Biochemist: The target is a DUF3509 domain-containing protein from Pseudomonas: MNTYLAQLAVEVAERYVIQTERHAEGLSISCRDLKGNLVASRILTAKQLRNASLVSLVMADLKSVLLAPQPLPPITPLPESLHPSAS

The starting binder is an antibody Fv: VH: QVQLQESGPGLVKPSETLSLTCTVSGGSVSSSNYFWGWIRQPPGKGLEWIGSIFQGRHTVYNPSLKSRVTISVDTSKNQFSLKMNSMTAADTAVYYCARLSRLERLVPNTHLENVVYYWGQGTLVTVSS VL: QSALTQPPSVSGAPGQRVAISCTGSSASFGLRSPVHWYQQLPRTAPKLLIYGNSRRPSGVPDRFSGSQSGTSASLVITGLQPEDEADYFCQSTDIDDFATVFGTGTKVTVL

Structure prediction before any mutation:
Amino acid sequence: MNTYLAQLAVEVAERYVIQTERHAEGLSISCRDLKGNLVASRILTAKQLRNASLVSLVMADLKSVLLAPQPLPPITPLPESLHPSAS
Amino acid sequence: QVQLQESGPGLVKPSETLSLTCTVSGGSVSSSNYFWGWIRQPPGKGLEWIGSIFQGRHTVYNPSLKSRVTISVDTSKNQFSLKMNSMTAADTAVYYCARLSRLERLVPNTHLENVVYYWGQGTLVTVSS
Amino acid sequence: QSALTQPPSVSGAPGQRVAISCTGSSASFGLRSPVHWYQQLPRTAPKLLIYGNSRRPSGVPDRFSGSQSGTSASLVITGLQPEDEADYFCQSTDIDDFATVFGTGTKVTVL
């Protein structure tokens, strides 16, 4: 895991900074542009981290997103508790 | 415009293996950005996701079906396929192939989340002796 | 893995408002996963109606709206029309298995 993320971090370093945070509940991966804006994020729970197939899937997915030709824009938050307006 | 079309037998005998194929047109099954999946619906009942494949090799399956399901890609034919072993009457359903897309740029992608934008027409598979 | 819970049916007269709930069986399941909604007309494939809790794809009328709070989501249809008579399914993701999970389905009847 850490070797793959370290290699990916080097590969994308002209566009993004990858940060990881390990904690008892799992692993958080944050990808920011060079201005500091969050452009991608992944969380792997402790249960998922014990499943090599799921870890491989998430890493392949994250790599495909970060290596896309067009730079990622900042993430737009979803309105999780806002009342949806009909207009 | 992506289009998906299921093909395969409409009738399968109990204990035998179902084999279905989805032909993709207007896009490439080799795209590294999409998940390709199978979803089924027993007559008069709800939808059940079977599994998906990413980049031709990363699979994720419904845990209740995992032991008897295989999804694969044939890039030369621009197709992906479902094999499901040990079919029973409970497996009688309409089977849909689907392309699932990430919810990019509209959420923090804190987990792997996929929305089904494209559905095939569906094909009825009946399990009967 | 558990299906999302929906009422089996709801009904309304033309022009009225109906709401369909979708509830996860696990707090972690519904808190971090956006909910999507599908409309299924008789003998057809489902069609994406709402994604990312509240977003409408092009071509979906604004009388359809969605929201999410906690482990529950809601699809609201205002100005109910006869062509809205269909089955409606919610969808989310089980975060431990990365599994797509559908709701049990709701039949909307226009009276």
């Amino acid at each position: 895991m850490n070797t793959y993320l370290a290699q990916l971090a080097v590969e994308v370093a002209e566009r993004y900074v990858i940060q990881t945070e390990r904690h008892a509940e799992g692993l958080s991966i944050s990808c920011r542009d060079l201005k500091g804006n969050l452009v991608a994020s992944r969380i792997l729970t402790a249960k998922q981290l014990r499943n090599a197939s799921l870890v491989s899937l998430v890493m392949a997915d994250l790599k495909s997103v970060l290596l896309a030709p067009q730079p990622l824009p900042p993430i737009t938050p979803l309105p999780e508790s806002l009342h949806p307006s009909a207009s | 415009q992506v289009q998906l079309q299921e093909s395969g037998p409409g009738l399968v005998k109990p204990s035998e293996t179902l084999s279905l194929t989805c032909t993709v047109s207007g896009g490439s099954v080799s795209s590294s950005n999409y998940f390709w999946g199978w979803i089924r619906q027993p007559p008069g009942k709800g939808l059940e996701w079977i599994g998906s494949i990413f980049q031709g090799r990363h699979t994720v399956y419904n845990p209740s079906l995992k032991s008897r399901v295989t999804i694969s890609v044939d890039t030369s034919k621009n197709q992906f396929s479902l094999k499901m072993n040990s079919m029973t009457a409970a497996d009688t359903a309409v089977y849909y192939c689907a392309r699932l897309s990430r919810l990019e740029r509209l959420v923090p992608n804190t987990h792997l989340e996929n929305v089904v934008y494209y559905w095939g027409q569906g094909t009825l598979v009946t399990v009967s002796s | 893995q558990s299906a999302l819970t929906q009422p089996p049916s709801v009904s309304g007269a033309p022009g009225q408002r109906v709401a369909i709930s979708c509830t996860g069986s696990s707090a972690s399941f519904g808190l971090r996963s956006p909910v999507h909604w599908y409309q299924q007309l008789p003998r057809t494939a489902p069609k994406l109606l709402i994604y990312g809790n509240s977003r409408r794809p092009s071509g979906v009328p604004d009388r359809f709206s969605g929201s999410q709070s906690g482990t529950s989501a809601s699809l609201v249809i205002t100005g109910l029309q006869p062509e809205d008579e269909a089955d409606y399914f919610c969808q989310s993701t089980d975060i431990d298995d990365f599994a797509t999970v559908f709701g049990t389905g709701t039949k909307v009847t226009v009276l």

Where do they meet?

Structural biologist: The site spans a helical face running from K47 to V65, a strand from S41 to T45, and loop residues L38 and I75 to L78. Target residues have no prefix, while H: and L: mark the antibody's heavy and light chains, each numbered sequentially. Every structure and binding verdict here comes from computation, not measurement.

Biochemist: What happens with L:G52R and L:D96N together?

Structural biologist: L:G52 grazes L78, while L:D96 in CDR-L3 hydrogen-bonds to T45 and rests against K47. Predicted binding is much weaker, so the starting design stays. The pose shifts, L:R52 finds no steady partner, and L:N96 loses the T45 bond. Removing a negative charge beside K47 may hurt, but so may replacing glycine with bulky arginine.

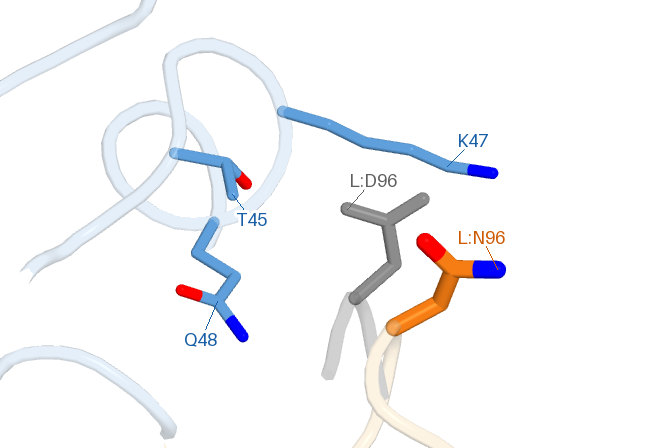
L:D96N beside T45, K47 and Q48, with the old side chain gray, the new one orange and target residues blue. These views use one predicted model apiece and draw its polar contacts as dashes; the text follows the consensus of the predictions, so the two can differ.

Biochemist: And H:F54Q with H:L106R?

Structural biologist: H:F54 in CDR-H2 covers L57, A60 and D61, and H:L106 in CDR-H3 lies against L78. This mutant is far less likely to bind, by the model, and is dropped. Its placement is too uncertain to read contacts from. Both edits make hydrophobic contact residues polar, which is plausibly costly.

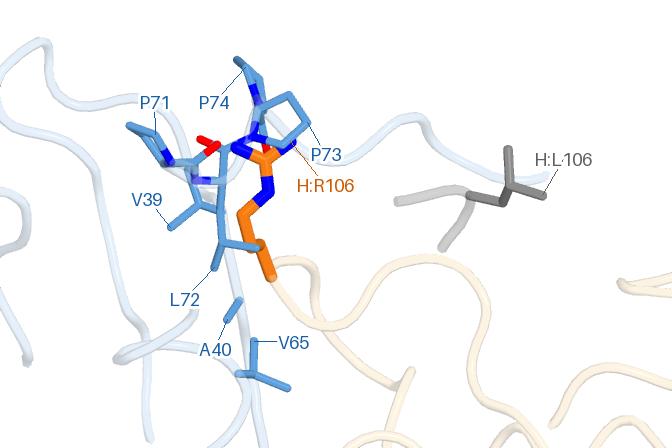
H:L106R overlaid on the earlier pose, near V39, A40, V65 and P71 to P74.

Biochemist: What about H:S32T with H:F54I?

Structural biologist: H:S32 in CDR-H1 has a backbone hydrogen bond to S64, and H:F54 sits on the same helix. The pair comes out far behind the start in the prediction, again without a reliable pose. Isoleucine is hydrophobic, so the flat ring itself may matter, although neither mutant changes H:F54 alone.

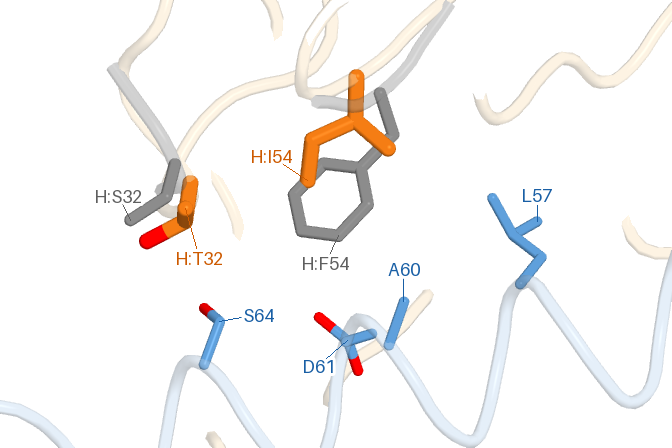
H:F54I and H:S32T overlaid on the earlier pose, with L57, A60, D61 and S64.

Biochemist: How does L:F98L fare?

Structural biologist: L:F98 in CDR-L3 contacts Q48, L54 and V58. The edit is predicted to stabilize the complex, making this the best design so far. Leucine keeps Q48 and L54 but lets go of V58. A smaller hydrophobic side chain may fit more easily, though the contacts alone don't explain the gain.

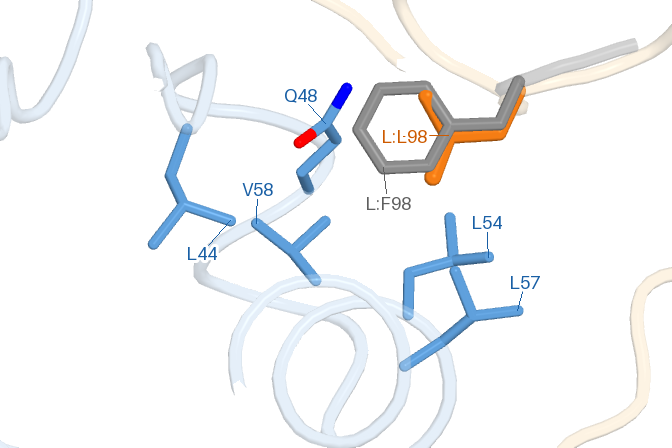
L:F98L among L44, Q48, L54, L57 and V58.

Biochemist: On that background, what do H:F35P and H:L106Y do?

Structural biologist: H:F35 in CDR-H1 leans on L57, while H:L106 touches L78 and now shares a backbone hydrogen bond with it. This mutant is expected to be a weaker binder, and neither edit is kept. Proline loses L57, as does H:V60, and tyrosine retains L78 without the bond. Either uncovering L57 or loosening the loop could be responsible.

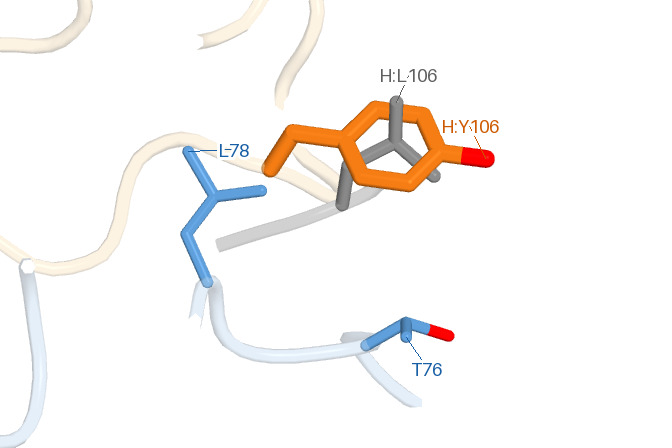
H:L106Y next to T76 and L78.

Biochemist: And H:Y117D?

Structural biologist: H:Y117 in CDR-H3 has no lasting contact with the target. Predicted binding is essentially unchanged, so tyrosine stays. Aspartate doesn't engage the target either, which probably explains the tolerance.

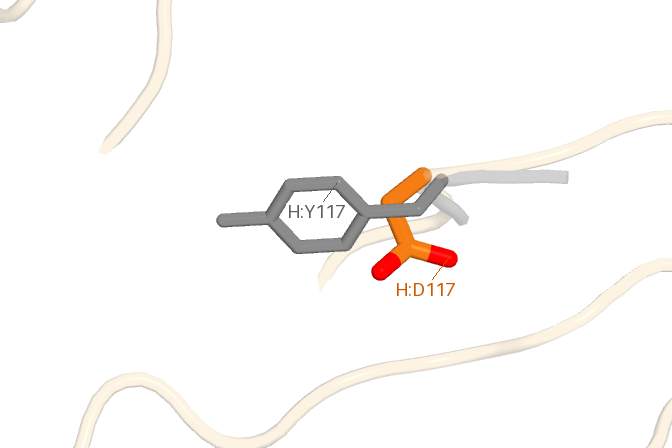
H:Y117D, with no target residue near enough to draw.

Biochemist: What comes of H:N109D plus L:G52P?

Structural biologist: H:N109 in CDR-H3 lies against R42 and makes a backbone hydrogen bond to it, while L:G52 skims L78. The mutant comes out about level in the prediction and isn't adopted. Aspartate only brushes S41 and I43, and proline has no steady contact. Those earlier interactions seem dispensable, unless the edits offset each other.

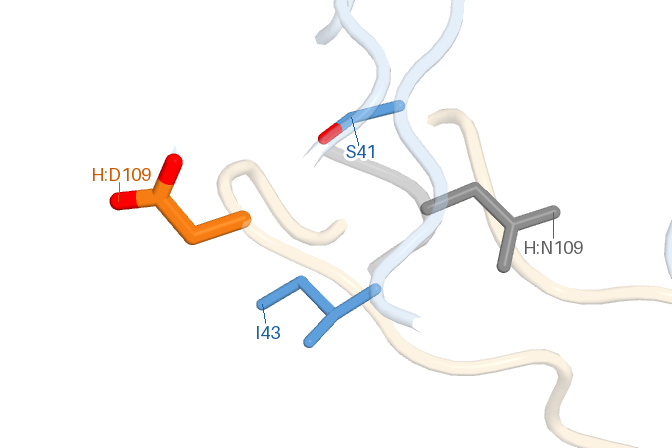
H:N109D near S41 and I43, with the old binder overlaid on the new pose.

Biochemist: How about H:H111Y with L:P34D?

Structural biologist: H:H111 in CDR-H3 rests on I43. L:P34 in CDR-L1 touched L78 at the start but no longer holds it. Predicted binding is stronger, and both edits join L:F98L. Tyrosine spans I43 and T45, while the aspartate has no regular partner. The pose shifts, bringing L:Y51 onto I75 and H:Y117 into a hydrogen bond with the T76 backbone, although H:V107 leaves L78. The larger ring may cover the strand better, but the credit belongs to the pair.

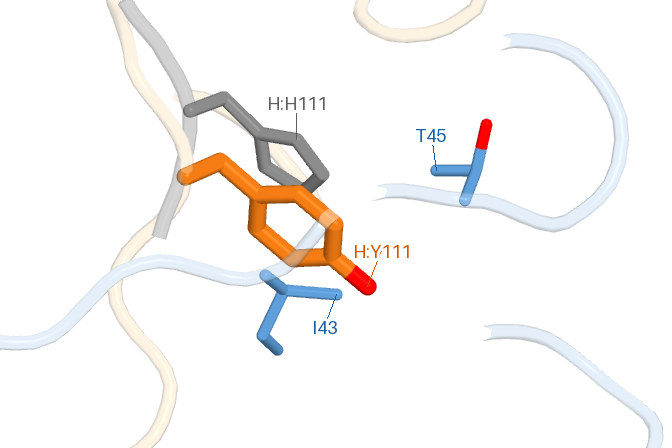
H:H111Y with I43 and T45, the old binder overlaid on the new pose.

Biochemist: What does H:L112F do next door?

Structural biologist: H:L112 sits against V58 and D61. The edit is predicted to destabilize the complex, so leucine remains. Phenylalanine keeps only D61, and as the pose moves, H:P108 loses L38 and H:N109 loses its backbone bond to S41. The ring is probably too bulky here and displaces CDR-H3.

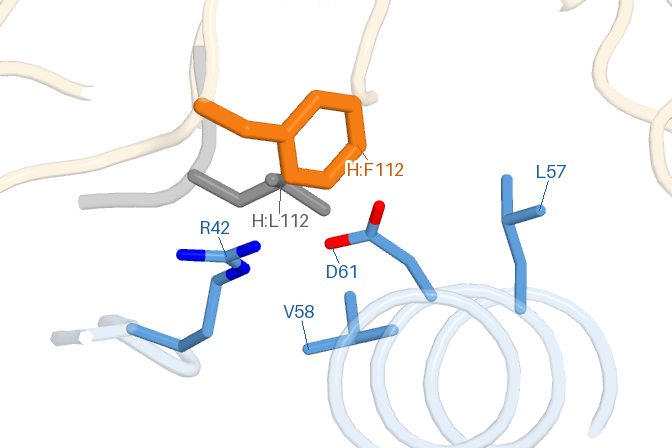
H:L112F among R42, L57, V58 and D61.

Biochemist: And H:R105H with H:N114L?

Structural biologist: Neither CDR-H3 residue consistently touches the target in the best design so far. The mutant is more likely to bind, by the model, and both edits carry forward. The new residues make no steady contact either, and the shifted pose even gives up a salt bridge between H:E104 and R42 and the H:Y117 bond to T76. The contacts don't explain this gain, though a change in loop shape might.

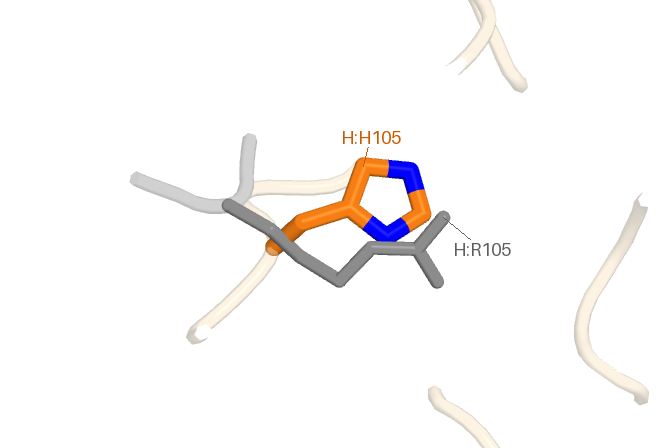
H:R105H, with the old binder overlaid on the new pose and no target residue close enough to show.

Biochemist: What about H:Y111Q?

Structural biologist: H:Y111 still covers I43 and T45. The mutant comes out behind in the prediction, so tyrosine is retained. Glutamine merely grazes S41, R42 and I43, and the hold of H:P108 on L38 and H:N109 on S41 is lost. This suggests that a broad ring seats the loop on the strand better than a flexible polar side chain.

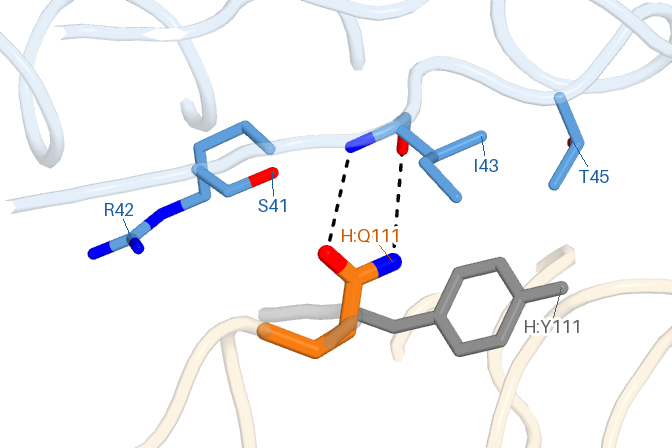
H:Y111Q beside S41, R42, I43 and T45.

Biochemist: How does H:F35I compare?

Structural biologist: H:F35 still rests on L57. Predicted binding is weaker, and the edit is discarded. Isoleucine loses that contact, H:F54 trades A60 for L57, and H:H58 loses its hydrogen bond to S56. Proline also failed to hold L57, so phenylalanine's reach probably matters.

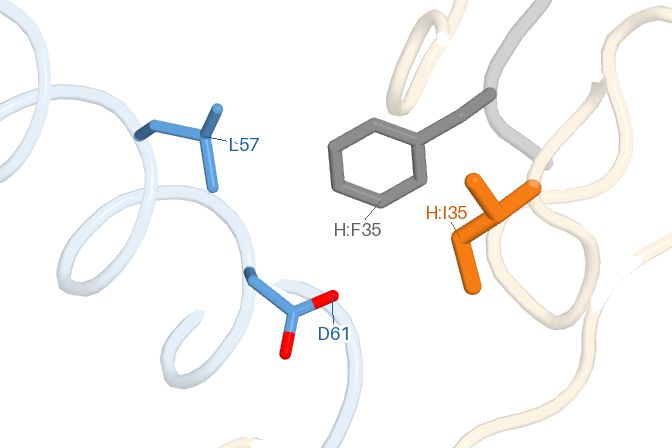
H:F35I with L57 and D61.

Biochemist: What follows from H:H58D and H:R102K?

Structural biologist: H:H58 in CDR-H2 hydrogen-bonds to S56 and lies over S56, L57 and A60. H:R102 in CDR-H3 forms a salt bridge with D61 and touches V65, close to the like charge of R42. The mutant is less likely to bind, by the model, and is set aside. In a shifted pose, the S56 bond and D61 bridge survive and lysine adds a bond to S64, but these positions lose A60 and V65. Reduced packing may be the cost, from either edit or both.

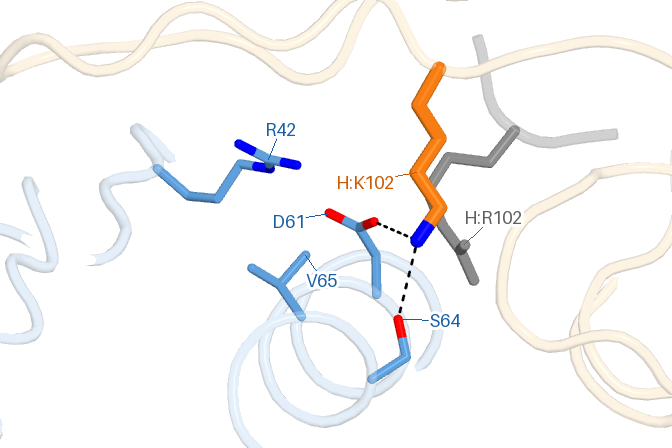
H:R102K among R42, D61, S64 and V65.

Biochemist: And H:P108I?

Structural biologist: H:P108 in CDR-H3 nestles among L38, I75, P77 and L78. Predicted binding is about the same, and proline stays. Isoleucine keeps only L38, so the contacts don't account for the tie.

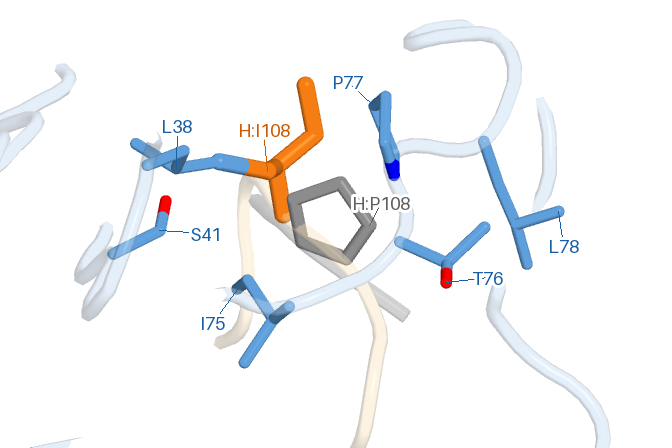
H:P108I with L38, S41 and I75 to L78.

Biochemist: What about H:T59V with H:T110A?

Structural biologist: H:T59 in CDR-H2 lightly touches L57, and H:T110 in CDR-H3 hydrogen-bonds to I43, backbone to backbone. The mutant is expected to bind about equally well and isn't taken up. Both interactions persist, and H:P108 gains a backbone bond to S41. A main-chain bond presumably needs little from the threonine side chain.

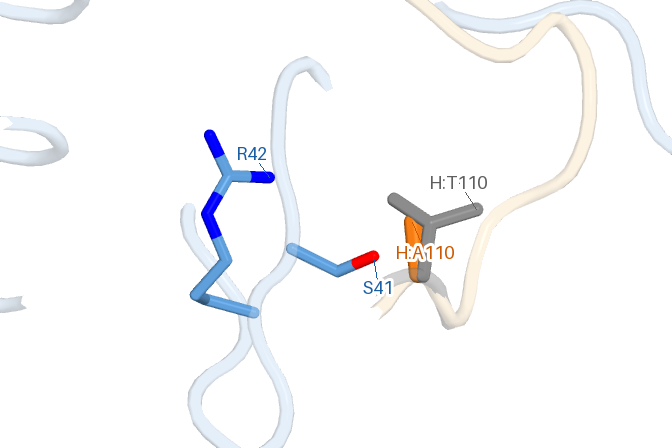
H:T110A near S41 and R42.

Biochemist: Which design is best overall?

Structural biologist: The one carrying L:F98L, H:H111Y, L:P34D, H:R105H and H:N114L, which comes out far ahead of the start in the prediction and has a confidently modelled interface: VH: QVQLQESGPGLVKPSETLSLTCTVSGGSVSSSNYFWGWIRQPPGKGLEWIGSIFQGRHTVYNPSLKSRVTISVDTSKNQFSLKMNSMTAADTAVYYCARLSRLEHLVPNTYLELVVYYWGQGTLVTVSS VL: QSALTQPPSVSGAPGQRVAISCTGSSASFGLRSDVHWYQQLPRTAPKLLIYGNSRRPSGVPDRFSGSQSGTSASLVITGLQPEDEADYFCQSTDIDDLATVFGTGTKVTVL

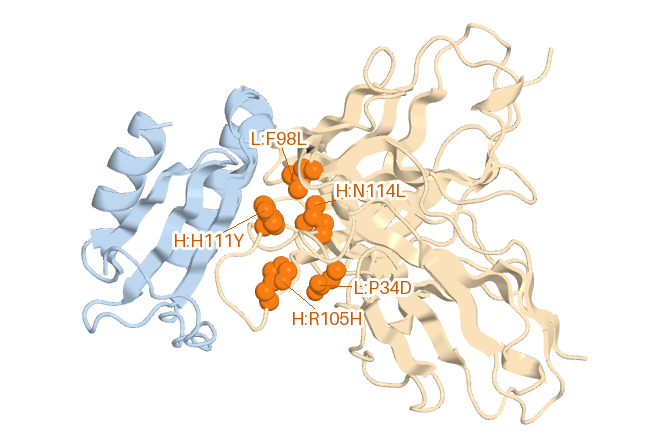
The whole final complex, with the target pale blue, the binder pale orange and side chains that differ from the start as orange spheres.

Biochemist: So what does this target want from a binder?

Structural biologist: The predictions favor well-fitted hydrophobic cover on the helical face: the long ring of H:F35 on L57, and leucine rather than phenylalanine at both H:112, against V58 and D61, and L:98, against L54 and L57. On the strand they favor aromatic H:Y111 over I43 and T45, beside backbone hydrogen bonds from H:N109 and H:T110, whose side chains appear more negotiable.

With less certainty, because those edits came in pairs, they favor keeping rings at H:F54 and H:H58 over A60, arginine at H:102 reaching D61 and V65, and acidic L:D96 by T45 and K47. They argue against shortening the side chains around L57, crowding V58 with extra bulk, or exchanging a contacting ring for a flexible polar group.